Interviewer: The target is a 4'-phosphopantetheinyl transferase domain-containing protein from Streptomycetaceae.

Target sequence: MAGLALAGPTGAVLAAAGDVRELLTRTELDRAGALRSAADRDDFLAAHALVRLCAGRLLGRPAQSLTVVQSCGSCERPHGRPRLVEAPATAVSLAHARGWVAAAAADGPVGVDVEAVDGTDVDWRTAEAVCTGKELAALRSDTHPRRAFLRQWVRKESLVKVGAGTLDEPARLDVPVYGQEPPRWHGWRLLDWGCAQAVGCVAAREEMRLRLLG

Starting nanobody, numbered sequentially like the target: AVQLQASGGGFVQPGGSLRLSCAASGFKLYNYKMGWFRQAPGKEREFVSAIEKSDGYTYYADSVKGRFTISRDNSKNTVYLQMNSLRAEDTATYYCAAGYGLFGLKTKNFVYWGQGTQVTVSS

The two are predicted to dock like this:
């Protein structure tokens, strides 16, 4: 049993999802309503719809039949790892960033992340704080250092989401350099994807299929 | 040059309110998780509040929950801290900070720091 990941522009995902008010829980709708910008609300709504579309395709169930809840093991907030009420053995993950959303579903731990590519410049102070020496060397020699940074970043965040790394010290996550090393880290598979406007990664133990929407 | 400029501090009576602002220049705020920390004389800098970049999720220290509200306005490149029901123990220099990604809420997880603004709560 493989896993499935879906990703795409927010607008394309919303069009595919139909009426998100019929898919999402009251808690999710309240969280979206608390966001100040329409763009941020649309990204949130699309990501939460997409995780249902993704899990539904994997499970052979309608997206409308799936209830997503989030709990934090270290806090009592509705922010945390998403879970399916109807299929608790199926792991899910979701992410969104500035007009792009991604979701994944699998029979084992899975983490997904996405970042919008919003320029060519890297913030070197941030890169020095979060990248290993090997990663920094790769960034300094890359012709598109912003994209190269985001490639490493989404890999790290995907691994953090599966619990494989620590939240405190990203410069100690020695993830393989994109395009230079095999996309594996301590038994985790890294499935990278991207286009001109976005980059993403899925971390999982098992092989994942990815489909880009829109 | 990258700069975080905190403002809005001052003297206030217990039970009063203040609104702190932190304006960013030289970088785009929407790429960063933003936080507020505070430091009283003779004490370590402590976490107050943070707000995520993507979903706007907010975090609060237990000592300020229900009294303080963090918010951000990416169009103005500014983050705010509304402080209500202020107490003497809230007296401190308040610092805003910017960090990248989902990483933790300790001082080491923030890359850029403002110079701070003084809040004094005194009867």
């Amino acid at each position: 049993m493989a896993g499935l990941a879906l990703a795409g522009p927010t607008g394309a995902v919303l069009a595919a999802a139909g009426d998100v008010r019929e898919l999402l829980t009251r808690t999710e709708l309240d969280r979206a309503g608390a966001l100040r910008s329409a763009a941020d609300r649309d990204d949130f709504l699309a990501a939460h719809a997409l995780v249902r579309l993704c899990a539904g395709r994997l499970l052979g169930r309608p997206a409308q039949s799936l209830t997503v809840v989030q709990s934090c093991g270290s806090c009592e907030r509705p922010h945390g790892r998403p879970r399916l009420v109807e299929a608790p053995a199926t792991a899910v993950s979701l992410a969104h960033a500035r007009g792009w959303v991604a979701a994944a579903a699998a029979d084992g731990p899975v983490g997904v992340d996405v970042e919008a590519v919003d320029g060519t410049d890297v913030d070197w102070r941030t890169a020095e704080a979060v990248c290993t020496g090997k990663e920094l060397a790769a960034l300094r020699s890359d012709t598109h250092p912003r994209r190269a940074f985001l490639r490493q970043w989404v890999r790290k965040e995907s691994l953090v989401k599966v619990g494989a790394g620590t939240l405190d010290e990203p410069a100690r996550l020695d993830v393989p350099v994109y395009g230079q090393e095999p996309p594996r880290w301590h038994g985790w598979r890294l499935l990278d994807w991207g286009c001109a406007q976005a980059v993403g990664c899925v971390a999982a133990r098992e092989e994942m299929r990815l489909r880009l929407l829109g | 040059a990258v700069q975080l400029q905190a403002s809005g501090g001052g003297f206030v009576q217990p039970g009063g309110s203040l609104r702190l602002s932190c304006a960013a220049s030289g970088f785009k705020l929407y790429n960063y998780k933003m936080g507020w920390f505070r430091q009283a004389p003779g004490k370590e800098r402590e976490f107050v509040s943070a707000i995520e970049k993507s979903d706007g999720y907010t975090y609060y220290a237990d000592s300020v929950k229900g009294r303080f509200t963090i918010s951000r306005d990416n169009s103005k490149n500014t983050v705010y801290l509304q402080m209500n029901s202020l107490r003497a123990e809230d007296t401190a220099t308040y610092y805003c900070a910017a960090g990248y990604g989902l990483f933790g809420l300790k001082t080491k997880n923030f890359v850029y720091w403002g110079q701070g603004t003084q809040v004094t709560v005194s009867s």

Designer: Every structure and outcome here is a computed prediction, with no binding measurement behind it.

Interviewer: How does F103V+Y112E, in the binder's CDR3, affect the thermodynamic favourability of binding?

Designer: It is predicted to go down, so the starting design remains the baseline. Binder Phe103 originally rests against target Trp153, Val160, Leu167 and Pro170, while binder Tyr112 hydrogen-bonds to target Asp123 and lies against Arg125. The variant cannot be placed reliably, and neither substitution can be blamed alone.

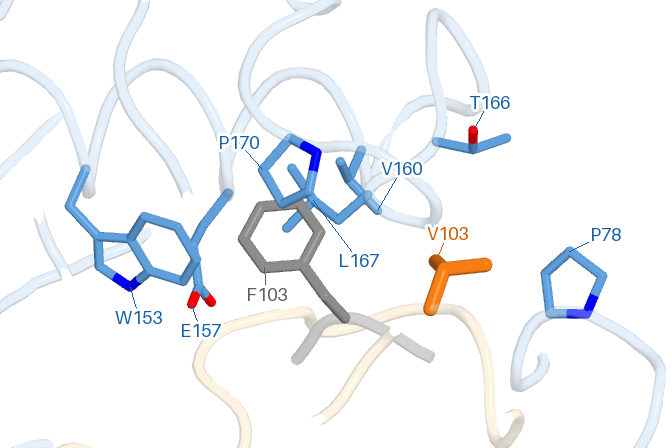
F103V, with the old side chain gray, the new one orange, and target residues including Trp153, Val160 and Leu167 blue. Only one of the repeated predictions is pictured each time, with dashes for its possible hydrogen bonds; the text follows the consensus of the predictions, so the two can differ.

Interviewer: How does F103I fare against the baseline?

Designer: About equally in the prediction, and it is not kept. Isoleucine still touches target Val160 and Leu167 and adds Thr166, but loses Trp153 and Pro170. Binder Gly104 also loses its backbone hydrogen bond to target Leu167. The aromatic ring appears dispensable.

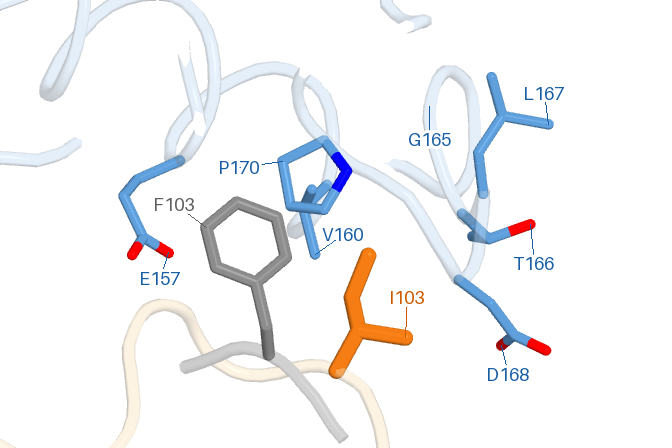
F103I near target Val160, Thr166 and Leu167.

Interviewer: True or false: with K108H+Y112D in CDR3, the nanobody no longer binds as well as the baseline.

Designer: True, it is predicted to bind less well. The pair removes binder Lys108, which forms a salt bridge with target Glu169, along with the tyrosine that bonds to target Asp123. The new contacts are uncertain. Both designs with an acid at binder position 112 fall behind, perhaps through repulsion from Asp123, but neither isolates that change.

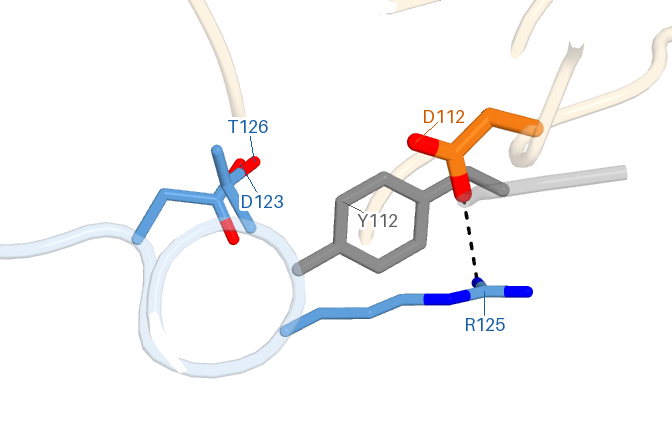
Y112D with target Asp123, Arg125 and Thr126.

Interviewer: Is L29F+Y57T expected to enhance or reduce affinity?

Designer: It is expected to enhance it greatly, and this design becomes the baseline. Binder position 29, in CDR1, has no lasting target contact with either side chain. In CDR2, Tyr57 lies against target His79, whereas threonine only grazes target Arg31. Binder Lys28 gains a hydrogen bond to the backbone of target Asp118, and binder Asp55 loses its salt bridge to Arg31. The loops may settle differently, but the contacts don't explain so large a gain or show which substitution supplies it.

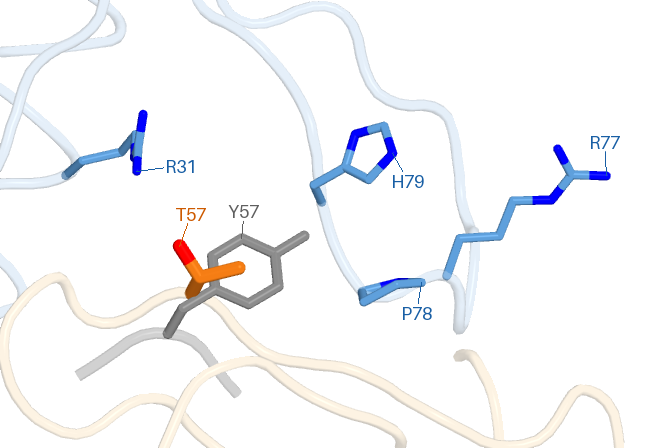
Y57T with target Arg31 and His79.

Interviewer: What happens to the favourability of binding with S54D+Y100I?

Designer: It drops sharply in the prediction. In CDR2, Ser54 only brushes target Leu35 and His96. Aspartate makes a backbone hydrogen bond with His96 but brings its negative charge near target Asp113. In CDR3, Tyr100 nestles against target Thr126, Phe149 and Trp153, and isoleucine trades Phe149 for Val130. Binder Phe103 also loses target Trp153, and binder Val111 loses target Arg125. Repulsion and poorer packing could both contribute.

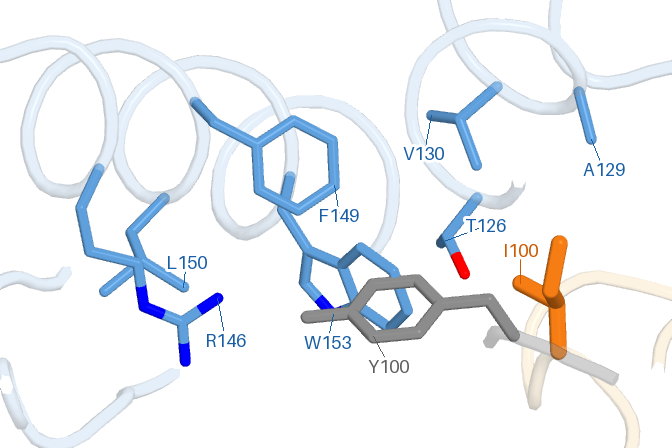
Y100I among target Thr126, Val130, Phe149 and Trp153.

Interviewer: How does Y100K compare with the baseline?

Designer: It is predicted to fare far worse. Lysine reaches the same target residues as tyrosine, and binder Asp55 even regains its salt bridge to target Arg31, so the contacts alone don't explain it. A flexible, charged chain is probably a poor replacement for a ring in this largely hydrophobic patch.

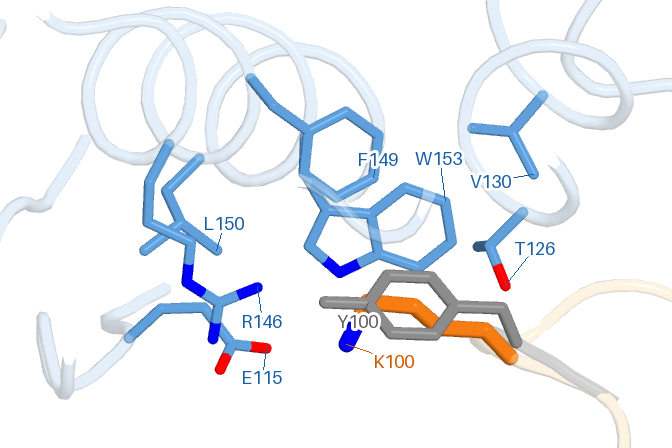
Y100K with target Thr126, Phe149 and Trp153.

Interviewer: True or false: Y100N weakens binding relative to the baseline.

Designer: True, modelled binding is much weaker. No dependable arrangement of the complex emerges. My inference is that a small, polar amide cannot cover target Phe149 and Trp153 as tyrosine does.

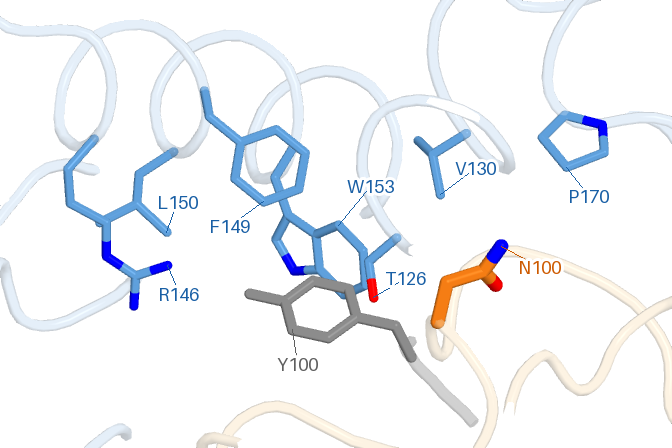
Y100N near target Thr126, Phe149 and Trp153.

Interviewer: Should Y59N+F103R raise or lower affinity?

Designer: It is expected to do neither, so the baseline stands. Binder position 59, in CDR2, makes no consistent contact before or after. Binder Arg103 keeps only target Leu167 from the broad hydrophobic surface that phenylalanine covers, again suggesting that the ring adds little overall.

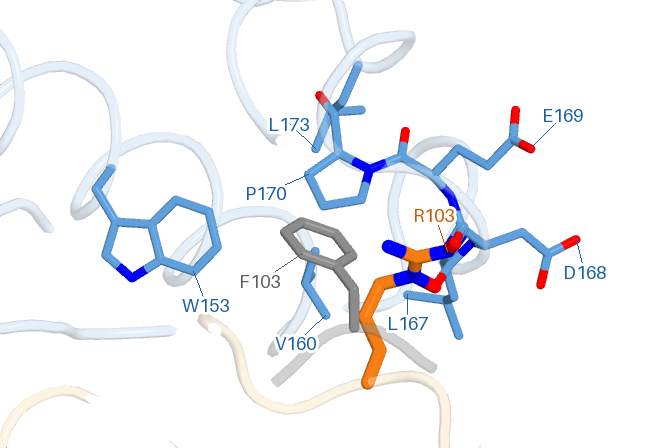
F103R with target Trp153, Leu167 and Pro170.

Interviewer: How does D55N affect the favourability of binding?

Designer: It is essentially unaffected in the prediction, and the substitution is not carried forward. This CDR2 aspartate only skims target Arg31, Leu35, Phe44 and His96, and asparagine skims all but Leu35. With the salt bridge already absent from this baseline, the charge seems to matter little.

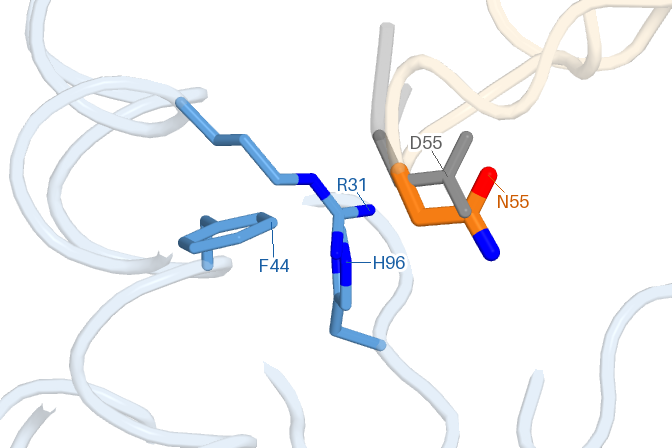
D55N with target Arg31, Phe44 and His96.

Interviewer: How does the V111D design fare?

Designer: Far worse than the baseline, as modelled. Val111, in CDR3, leans on target Arg125 and makes a backbone hydrogen bond with it. Aspartate might look like a partner for arginine, but the variant has no trustworthy placement. Losing valine's nonpolar packing may cost more than a charge pair could repay.

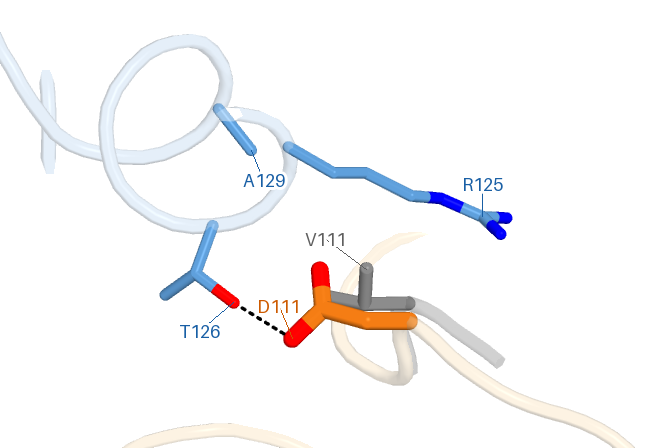
V111D beside target Arg125, Thr126 and Ala129.

Interviewer: True or false: with Y100I alone, the nanobody binds less well than the baseline.

Designer: True, predicted binding is weaker. Isoleucine touches target Val130 and Trp153 but gives up Thr126 and Phe149, and binder Phe103 loses its contact with Trp153. Hydrophobicity alone apparently cannot replace the ring's reach and flat shape.

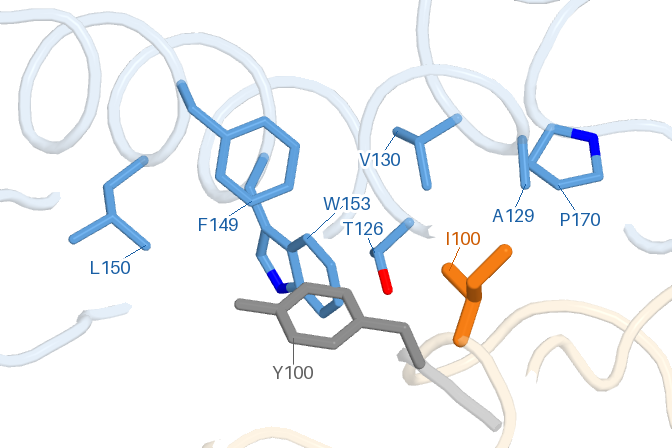
Y100I with target Val130, Phe149 and Trp153.

Interviewer: Is F27W+Y32F, in CDR1, expected to be affinity-enhancing or affinity-reducing?

Designer: It is expected to be strongly reducing. Binder position 27 shifts from a glancing contact with target Asp123 to one with Asp118. Binder Tyr32 hydrogen-bonds to target Asp123 and Thr126, whereas phenylalanine, lacking the hydroxyl, merely brushes Asp123. Those lost bonds are a plausible cause, though the bulkier tryptophan may contribute.

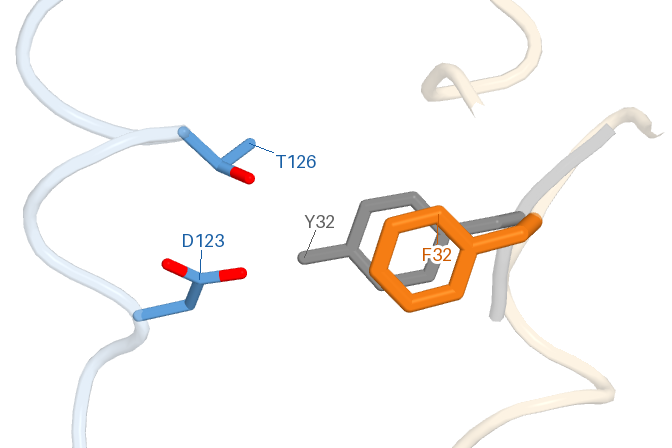
Y32F with target Asp123 and Thr126.

Interviewer: What does S54N do to the favourability of binding?

Designer: It is predicted to go up, making this design the baseline. Where serine makes only light contact, asparagine sits against target His96 and hydrogen-bonds to both its backbone and its side chain. Binder Asn31 also gains a hydrogen bond to target Arg146. The amide probably suits this spot because it can donate and accept hydrogen bonds without bringing a charge near target Asp113.

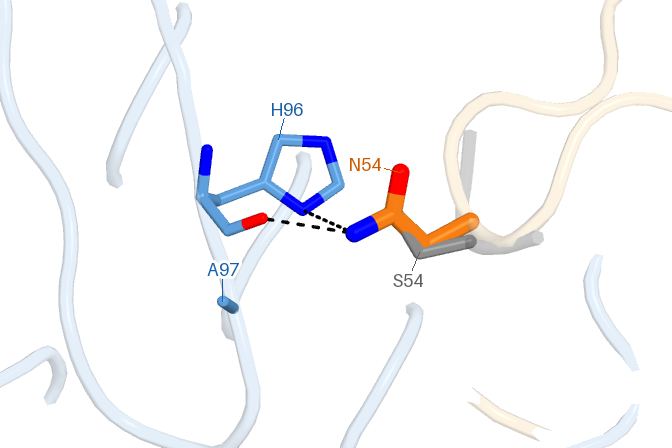
S54N beside target His96 and Ala97.

Interviewer: How does L102T+F103A, in CDR3, fare against that baseline?

Designer: It fares better in the prediction, and both substitutions are carried forward. Binder Leu102 rests against target Glu157 and Lys161. Threonine keeps the Glu157 contact and hydrogen-bonds to it through both backbone and hydroxyl. Binder Ala103 gives up target Trp153, Val160 and Pro170 and just grazes Leu167, while binder Lys108 gains a salt bridge to target Glu169. A polar partner plausibly suits Glu157, but the two substitutions cannot be credited separately.

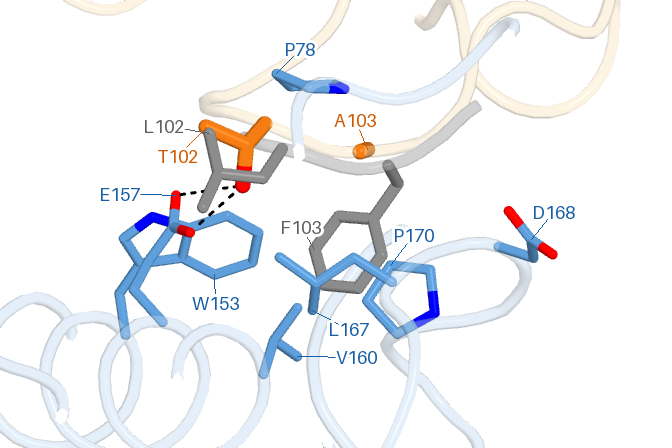
L102T+F103A with target Trp153, Glu157, Val160 and Leu167.

Interviewer: True or false: on this baseline, Y100I weakens binding.

Designer: True, and the predicted loss is large. Isoleucine again touches target Val130 and Trp153 while losing Thr126 and Phe149. Binder Asn31 loses its hydrogen bonds to target Glu115 and Arg146, and binder Thr102 its backbone bond to target Glu157. New bonds from binder Gly104 and Asn109 to target Asp168 apparently don't compensate.

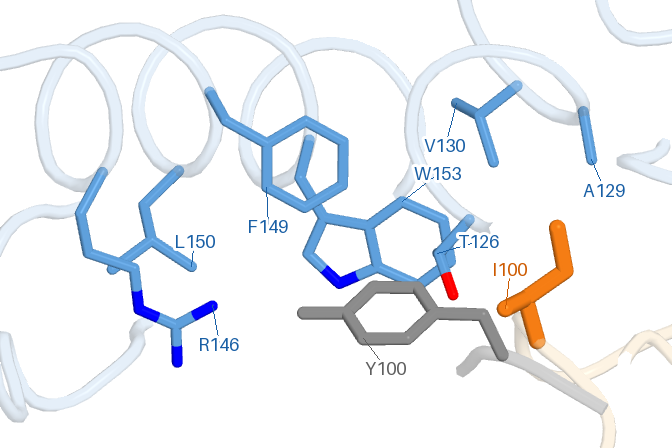
Y100I near target Val130, Arg146, Phe149 and Trp153.

Interviewer: Would you expect N54L+Y100F to enhance or reduce affinity?

Designer: It is expected to reduce it, so the pair is not kept. Binder Leu54 lies against target His96 and Ala97 but lacks asparagine's hydrogen bonds. Binder Phe100 keeps tyrosine's packing partners, and binder Asp55 regains its salt bridge to target Arg31. The contacts point toward position 54, though a cost from losing tyrosine's hydroxyl cannot be excluded.

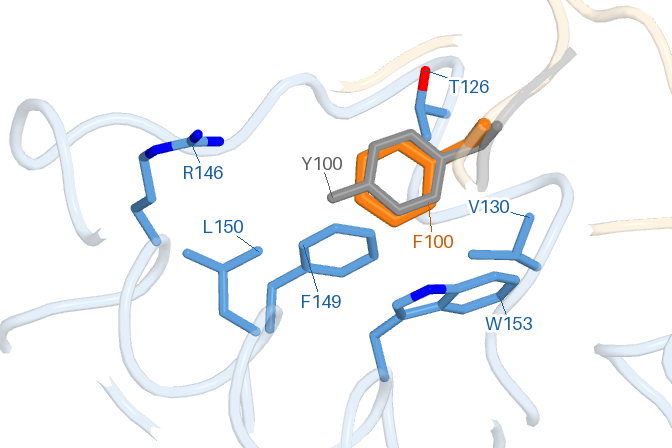
Y100F with target Thr126, Phe149 and Trp153.

Interviewer: Which design comes out best overall?

Designer: The one carrying L29F+S54N+Y57T+L102T+F103A. It is predicted to bind far better than the start, and its interface is modelled with confidence.

Its sequence: AVQLQASGGGFVQPGGSLRLSCAASGFKFYNYKMGWFRQAPGKEREFVSAIEKNDGTTYYADSVKGRFTISRDNSKNTVYLQMNSLRAEDTATYYCAAGYGTAGLKTKNFVYWGQGTQVTVSS

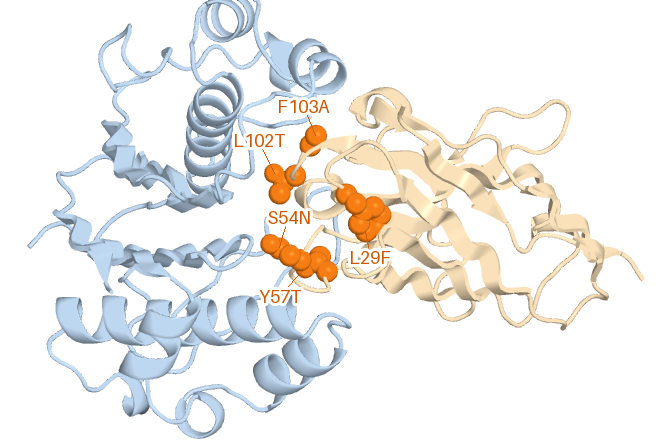
The whole final complex, with the target pale blue, the binder pale orange and side chains that differ from the start as orange spheres.

Interviewer: What does this target want from a binder?

Designer: The predictions favor tyrosine at binder position 100, against target Thr126, Phe149 and Trp153. Isoleucine, lysine and asparagine each fall short there, and phenylalanine is never assessed alone. They also favor neutral hydrogen-bonding side chains, most clearly binder Asn54 facing target His96. Paired substitutions lend less direct support to binder Thr102 facing target Glu157, and binder Tyr32 and Tyr112 facing target Asp123.

Binder Val111 appears to suit target Arg125, and binder Phe29 and Thr57 are favored together despite little direct contact. Binder position 103 need not be large or aromatic, and position 55 need not be charged. The predictions argue against aspartate at binder position 111 and, more tentatively, against acids at 54 and 112, where the target has aspartates of its own nearby.